The target is a phosphoglycolate phosphatase from Spirochaetota, or possibly one domain of it: MRIYRIPQKTRTIIFDIDGTLYTDKLYVFEQVDAQVRHFAHIRGISEQAARHMIAGYRKTWSASHGGKKISLGNTFAAFGIPIETSVKWREMLLAPEHYLHPDPLLQQTISTLKERFALICVTNNPVAAARRTLAAIGADTLLPDIIGLDTCGKSKPAKEVLELAAERTATPFSQCLSVGDRYDIDVALPLELGMGGIVVSGVEEVYQLPELLCPRHIAPGT

The site centres on its N-terminal strand and the following loop. The starting binder is a nanobody, numbered sequentially along its chain: AVQLQASGGGFVQPGGSLRLSCAASGFTVSDYMMGWFRQAPGKEREFVSAILYDDTNTYYADSVKGRFTISRDNSKNTVYLQMNSLRAEDTATYYCARISEIELSGGRVSATADVWGQGTQVTVSS

The two are predicted to dock like this:
Amino acid sequence: MRIYRIPQKTRTIIFDIDGTLYTDKLYVFEQVDAQVRHFAHIRGISEQAARHMIAGYRKTWSASHGGKKISLGNTFAAFGIPIETSVKWREMLLAPEHYLHPDPLLQQTISTLKERFALICVTNNPVAAARRTLAAIGADTLLPDIIGLDTCGKSKPAKEVLELAAERTATPFSQCLSVGDRYDIDVALPLELGMGGIVVSGVEEVYQLPELLCPRHIAPGT
Amino acid sequence: AVQLQASGGGFVQPGGSLRLSCAASGFTVSDYMMGWFRQAPGKEREFVSAILYDDTNTYYADSVKGRFTISRDNSKNTVYLQMNSLRAEDTATYYCARISEIELSGGRVSATADVWGQGTQVTVSS
């Protein structure tokens, strides 16, 4: 767990979902591979040929851009698939319930945090896909507030998404804490805007947040 | 200019006490995580203690737990390290720092600093 800033008067926690509220390597792989298999079907090529084509493009792009990573959506756009089309593939193709299971320890963690903080999810997935993921881990009723890709038409990092999260929770930036698994996507811009930021390596570090944020002698979110 | 000025080092006998001070200028200490590091001759610089934005959120290296106390006085823009029950192995140059990140992993604490103070020497000898 990497702690960059915890506001003294934290009132709202902004959670990433994928790689943060669950850690499942098979599902992370499937989210990519399901879309690549669908691309193969559309192009009338084998799945192996599509995997090679996509991986080859991403490798070549990274080599010419200082080792930066291109998104899967922008990769498909380079092959003539509009980004809005590949985003809809995530809603159609992904079945989190085949990989993820109810997580009682997460449910207890979130319930404890809700006693002191407003909680809101911010994800680069569509809201419907995000809600299915939360349902698969048993957290959908505990985390009803989701800002997804289709909410503002913006993906993280974007100020508009963070402004909406603050507005929906009636919380100034200085009292928001962003928690995610990727510094550049989930934490860098929040810190620049005066929010707090924590990078977690997976859900096991999310379980530790009540002890970190709710010590016996800390007053509730004042 | 962002600066940290550490002071309060000196010579002390084993079992003695010292209080180190770190005066900050160019920024407000309450807006940052702050910490202490030390470096003994021939060794790498090591984490000693950190204080987060909440003064009750403090962290210590295992070697100093229960003996050292980090604190700050926001009205003086100053961070302190109270060192009690000093041992010969505590002999080092002590550095205060502004911390940009803290890693908590498996009961271990490590920290990265973006501003360093000049060191103050602590010598514990019989």
């Amino acid at each position: 767990m990497r702690i960059y800033r915890i506001p003294q008067k934290t009132r709202t926690i902004i959670f990433d979902i994928d790689g943060t509220l669950y850690t499942d390597k098979l599902y992370v792989f499937e989210q990519v591979d399901a879309q690549v298999r669908h691309f193969a079907h559309i192009r009338g090529i084998s799945e192996q040929a599509a995997r090679h084509m996509i991986a080859g493009y991403r490798k070549t792009w990274s080599a010419s851009h200082g080792g930066k990573k291109i998104s899967l959506g922008n990769t498909f756009a380079a092959f003539g698939i509009p980004i809005e089309t590949s985003v809809k593939w995530r809603e159609m193709l992904l079945a989190p319930e085949h990989y993820l299971h109810p997580d009682p320890l997460l449910q207890q963690t979130i319930s404890t945090l809700k006693e002191r903080f407003a909680l809101i999810c911010v994800t680069n997935n569509p809201v419907a896909a995000a809600r299915r993921t939360l349902a698969a881990i048993g957290a959908d009723t505990l985390l009803p507030d989701i800002i997804g890709l289709d909410t503002c038409g913006k993906s993280k990092p974007a100020k508009e998404v963070l402004e909406l999260a603050a507005e929906r929770t009636a919380t100034p930036f200085s009292q928001c804490l962003s928690v995610g698994d990727r510094y550049d996507i989930d934490v860098a811009l929040p810190l620049e805007l005066g929010m707090g930021g924590i990078v977690v390596s997976g859900v096991e570090e999310v379980y530790q947040l009540p002890e970190l944020l709710c010590p016996r002698h800390i007053a509730p979110g004042t | 200019a962002v600066q940290l000025q550490a002071s309060g080092g000196g010579f002390v006998q084993p079992g003695g006490s010292l209080r180190l001070s770190c005066a900050a200028s160019g920024f407000t200490v309450s807006d940052y995580m702050m910490g202490w590091f030390r470096q003994a001759p021939g060794k790498e610089r090591e984490f000693v203690s950190a204080i987060l934005y909440d003064d009750t959120n403090t962290y210590y290296a295992d070697s100093v737990k229960g003996r050292f106390t980090i604190s700050r006085d926001n009205s003086k823009n100053t961070v302190y390290l109270q060192m009690n029950s000093l041992r010969a192995e505590d002999t080092a140059t002590y550095y205060c720092a502004r911390i940009s990140e803290i890693e908590l992993s498996g009961g271990r604490v490590s920290a990265t600093a973006d501003v360093w103070g000049q060191g103050t020497q602590v010598t514990v000898s019989s």

The binder's Ile102 and Leu104, in CDR3, form backbone-to-backbone hydrogen bonds with target Ile3 and Met1, and its Glu101 forms a salt bridge with target Arg2. All structures and binding effects here are computed, not measured. Each step makes substitutions in the working design, the best binder so far.

## Step 1

Problem: Identify the predicted impact of tyrosine, leucine and methionine in place of Met33, Asp54 and Asn57, respectively.

Solution: Predicted binding strength falls sharply, so the starting design stays. Met33 in CDR1 rests against target Ile3 and Tyr4, while the two CDR2 residues only graze the target. The variant cannot be placed reliably. Tyrosine may crowd the strand, but no substitution is isolated.

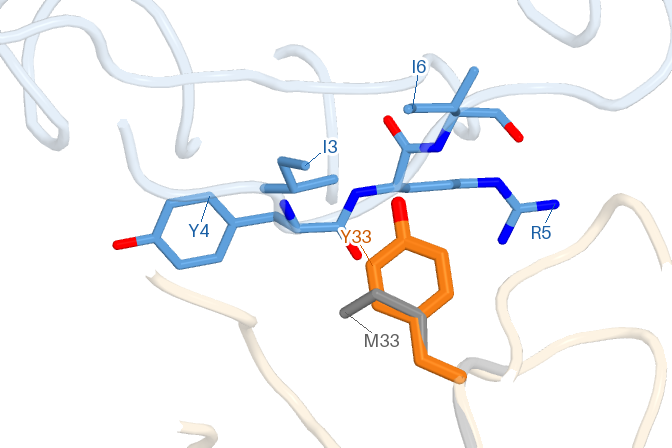
Tyrosine (orange) in place of Met33 (gray), with target Ile3 to Ile6 (blue). Throughout, dashed lines are the polar contacts of just the one model drawn; a bond that most other predictions lack is treated as absent in the text.

## Step 2

Problem: With leucine in place of Asp55 and threonine in place of Ser100, is tighter binding predicted?

Solution: Yes, tighter in the model, and both are kept. Asp55 in CDR2 has no steady contact, whereas leucine meets target Ile6 and Leu213. This hydrophobic match probably explains the gain, since either residue at 100 only brushes the strand.

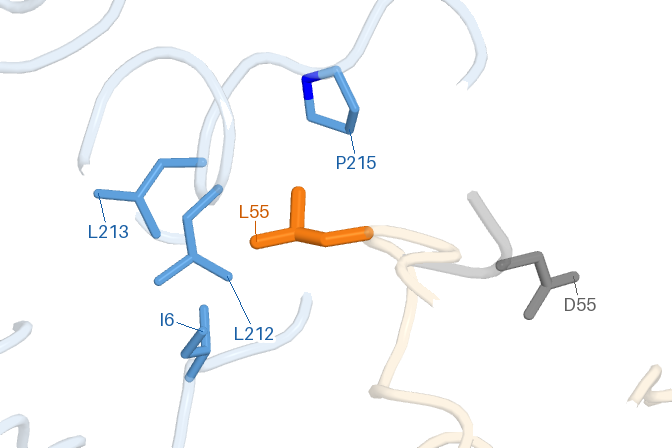
Leucine in place of Asp55, with target Ile6 and Leu213.

## Step 3

Problem: Would asparagine in place of Asp31 make a stronger or weaker candidate?

Solution: Far weaker, by prediction, so Asp31 stays. Its backbone, in CDR1, hydrogen-bonds to target Arg5, while the variant has no dependable pose. Asparagine is similar in size but neutral, suggesting that negative charge near that arginine matters.

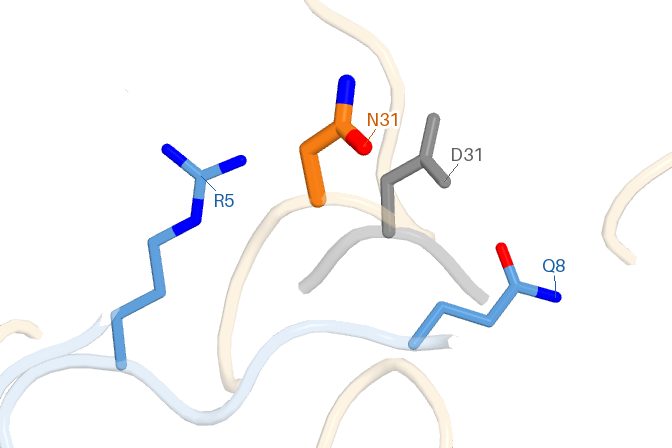
Asparagine in place of Asp31, with target Arg5 and Gln8.

## Step 4

Problem: Identify the predicted impact of aspartate in place of Leu55 and phenylalanine in place of Ile102.

Solution: Computed binding strength drops steeply, and neither is kept. Leu55's hydrophobic contacts and Ile102's backbone pairing give way to an uncertain pose. Because the starting design tolerates Asp55, the bulky phenylalanine is the likelier cause.

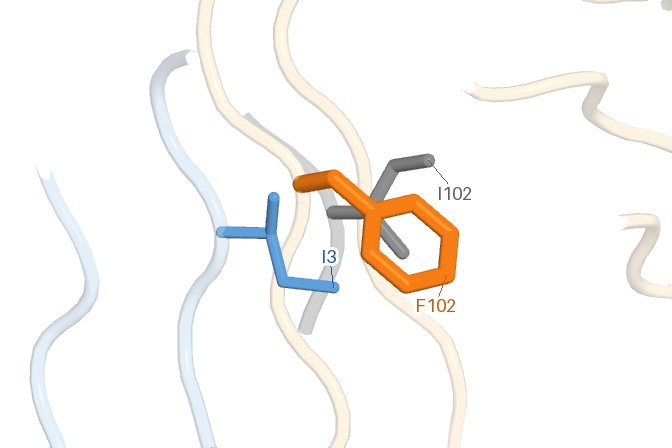
Phenylalanine in place of Ile102, with target Ile3.

## Step 5

Problem: Is arginine in place of Glu103 expected to tighten binding?

Solution: Yes, tighter binding is predicted, and Arg103 joins the working design. Glutamate lies against target Arg2, and arginine puts a like charge there, so this contact does not explain the gain. The benefit may be indirect, as binder Glu101 gains a hydrogen bond to target Tyr4.

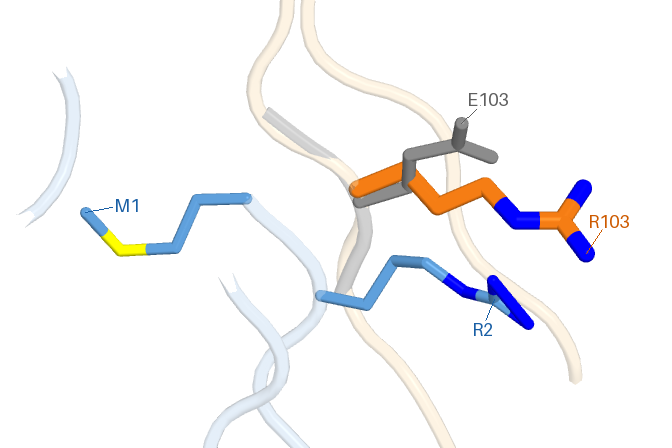
Arginine in place of Glu103, with target Met1 and Arg2.

## Step 6

Problem: Would methionine in place of both Tyr53 and Leu104 make a stronger or weaker candidate?

Solution: Neither; it is predicted to be about equivalent and is not adopted. Position 53 in CDR2 still touches target Arg5 but loses Ile6, and binder Asp31 loses its backbone bond. Met104 reproduces leucine's contacts, so flexible hydrophobic replacements seem tolerable.

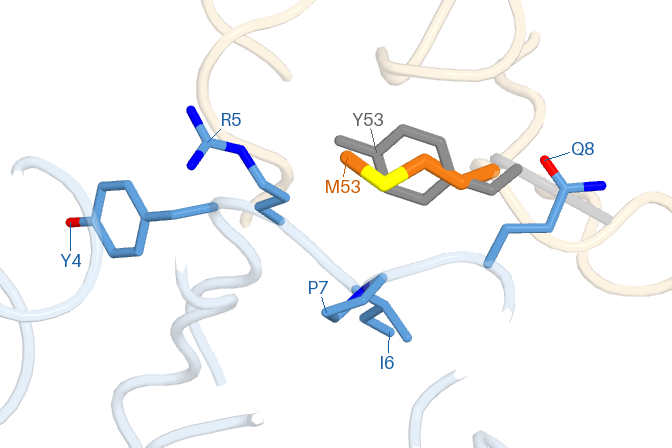
Methionine in place of Tyr53, with target Tyr4 to Gln8.

## Step 7

Problem: Identify the predicted impact of glutamine in place of Tyr53 and tyrosine in place of Leu104.

Solution: Modelled binding strength decreases greatly, and both are dropped. Gln53 loses target Ile6, and Tyr104 keeps its backbone bond to target Met1 but no longer packs there. The binder shifts, its Tyr59 reaching target Leu212 while its Glu101 loses the bond to target Tyr4. Either substitution could be responsible.

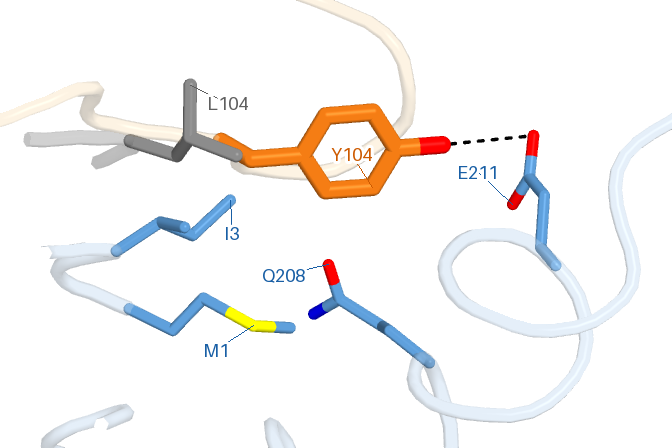
Tyrosine in place of Leu104, with target Met1, Ile3, Gln208 and Glu211.

## Step 8

Problem: Is tighter binding predicted with leucine, valine and isoleucine in place of Met33, Glu101 and Leu104, respectively?

Solution: No, predicted binding is much looser, and none is kept. Leu33 scarcely reaches the strand, Val101 cannot make glutamate's salt bridge or hydrogen bond, and Ile104 retains only its backbone bond. Together these losses probably outweigh binder Tyr53's new contact with target Pro7.

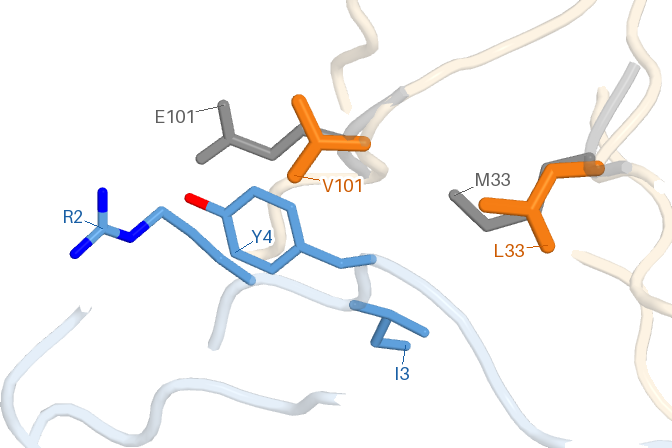
Valine in place of Glu101 and leucine in place of Met33, with target Arg2 to Tyr4.

## Step 9

Problem: Would leucine in place of Arg103 make a stronger or weaker candidate?

Solution: Weaker, the model suggests, so Arg103 stays. Leucine replaces the like-charge pairing with packing against target Arg2, but binder Asp31 and Glu101 lose their hydrogen bonds to target Arg5 and Tyr4. Position 103 may therefore influence neighbouring contacts.

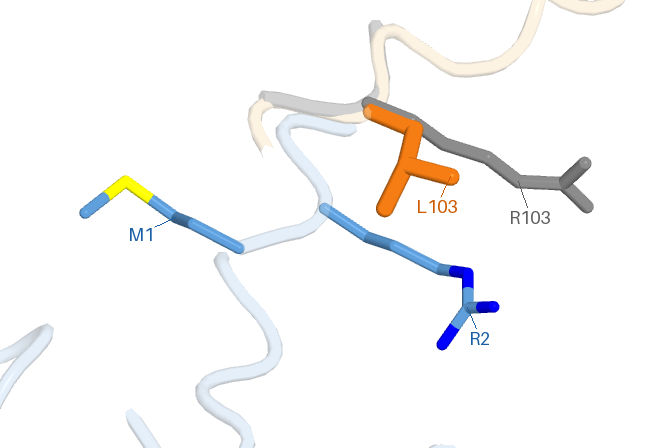
Leucine in place of Arg103, with target Met1 and Arg2.

## Step 10

Problem: Identify the predicted impact of glutamine in place of Ser30 and leucine in place of Ile102.

Solution: Predicted binding strength increases, and both carry forward. Where serine in CDR1 only grazes target Gln8, glutamine packs and hydrogen-bonds. Leu102 keeps the backbone bond to target Ile3 and adds packing, perhaps because it branches farther from the backbone. Either could account for the gain.

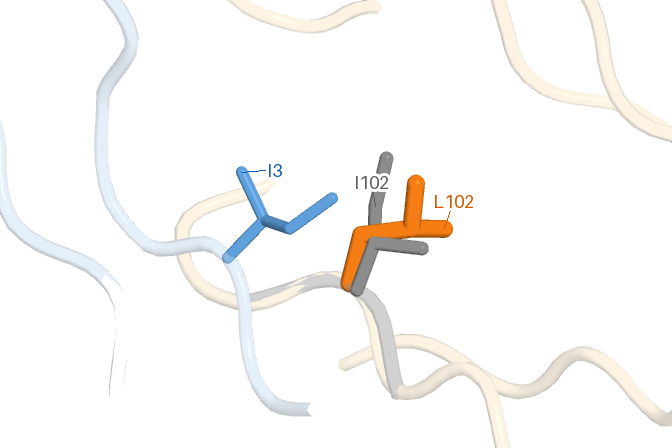
Leucine in place of Ile102, with target Ile3.

## Step 11

Problem: Are threonine in place of Tyr53 and tyrosine in place of Arg103 expected to tighten binding?

Solution: No, computed binding is about as tight, and the working design stands. Thr53 trades tyrosine's packing and its bond to target Tyr4's backbone for a bond to target Ile6's backbone, which may compensate. Tyr103, like arginine, lies against target Arg2.

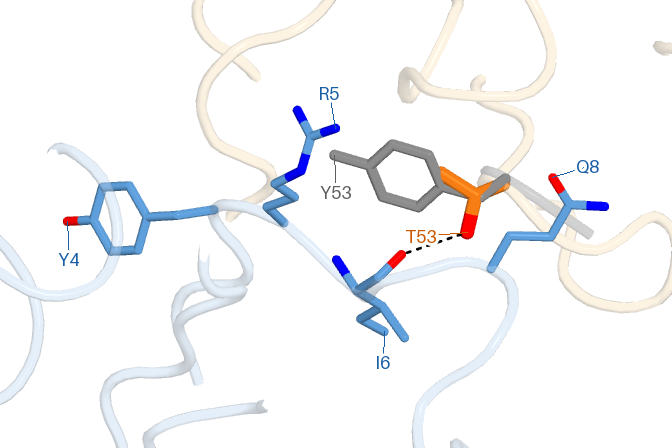
Threonine in place of Tyr53, with target Tyr4, Arg5 and Ile6.

## Step 12

Problem: Would serine in place of both Gln30 and Thr100 make a stronger or weaker candidate?

Solution: Neither; the prediction is much the same, and nothing is adopted. Ser30 bonds to target Gln8 through the backbone, position 100 remains marginal, and binder Tyr53 switches its hydrogen bond from target Tyr4 to Ile6. These reversions point to Leu55 and Leu102 as the useful parts of steps 2 and 10.

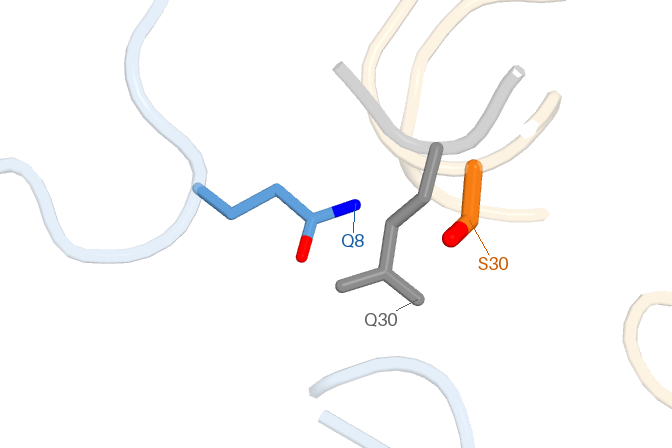
Serine in place of Gln30, with target Gln8.

## Step 13

Problem: Identify the predicted impact of serine, asparagine and phenylalanine in place of Gln30, Tyr53 and Thr100, respectively.

Solution: Modelled binding strength rises, and all three are kept. Unlike threonine, Phe100 settles against target Tyr4 and Tyr183. Asn53 exchanges tyrosine's contacts for backbone-mediated hydrogen bonds with target Ile6 and Gln8, and Ser30 bonds as in step 12. The aromatic packing is a plausible cause, though it is not tested alone.

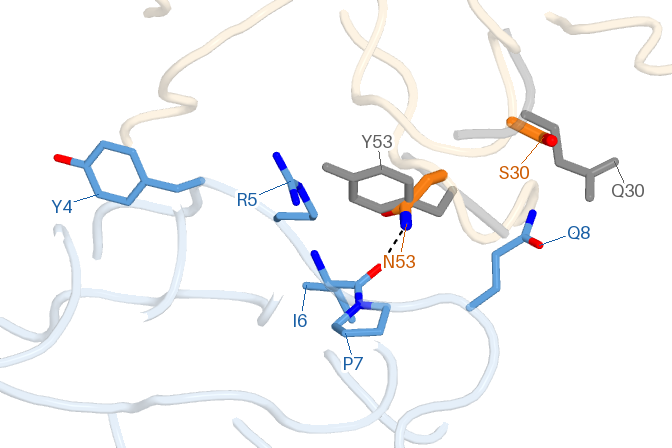
Asparagine in place of Tyr53 and serine in place of Gln30, with target Tyr4 to Gln8.

## Step 14

Problem: With glutamate in place of Asp54 and phenylalanine in place of Leu104, is tighter binding predicted?

Solution: No, looser binding is predicted, and both are discarded. Asp54 hardly touches the target, whereas glutamate hydrogen-bonds to target Gln8, and Phe104 adds packing against target Met1. However, binder Asn53 loses its bond to target Gln8, and binder Leu102 its packing against target Ile3. The larger side chains may displace their neighbours.

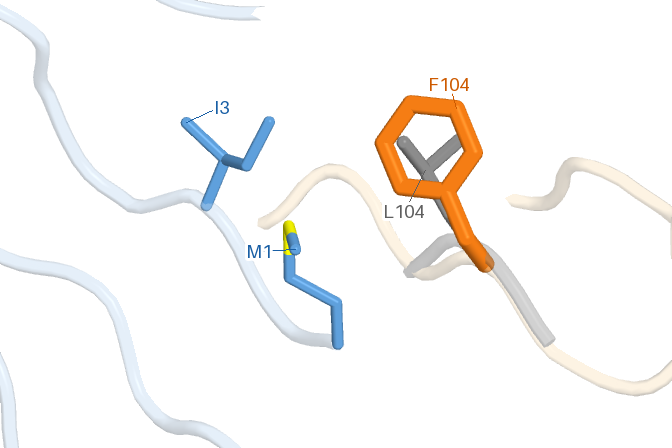
Phenylalanine in place of Leu104, with target Met1 and Ile3.

## What the target wants

The best design comes from step 13 and is predicted to bind far better than the start: AVQLQASGGGFVQPGGSLRLSCAASGFTVSDYMMGWFRQAPGKEREFVSAILNDLTNTYYADSVKGRFTISRDNSKNTVYLQMNSLRAEDTATYYCARIFELRLSGGRVSATADVWGQGTQVTVSS

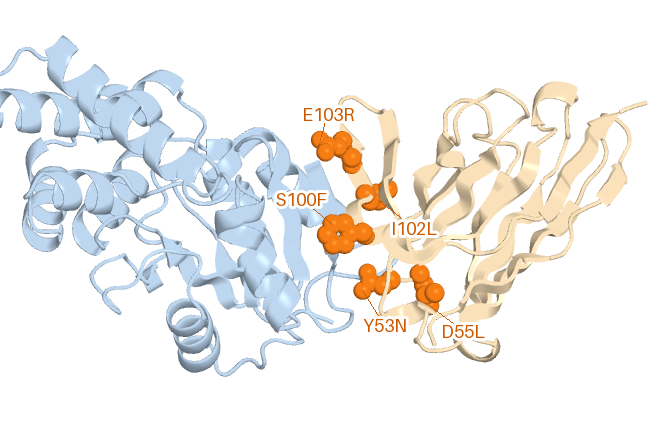
The final complex, with the target pale blue, the binder pale orange and side chains that differ from the start as orange spheres.

The predictions favor a CDR3 paired with the target's N-terminal strand, with leucines at 102 and 104 supplying backbone bonds and packing. Beside them, they favor an aromatic ring at 100 for target Tyr4 and Tyr183, and glutamate at 101 for target Arg2 and Tyr4. At 103, arginine fares better than glutamate or leucine despite its charge.

Elsewhere in the binder, they favor Asp31, Met33 against the strand, and small polar residues at 30, 53 and 57, the last bonding to target Leu212's backbone. Leucine at 55 appears helpful, though it is not among the final design's main contacts.

The predictions argue against neutralizing Asp31. Less certainly, because these substitutions come in groups, they disfavor aromatic rings at 33, 102 or 104 and the loss of Glu101.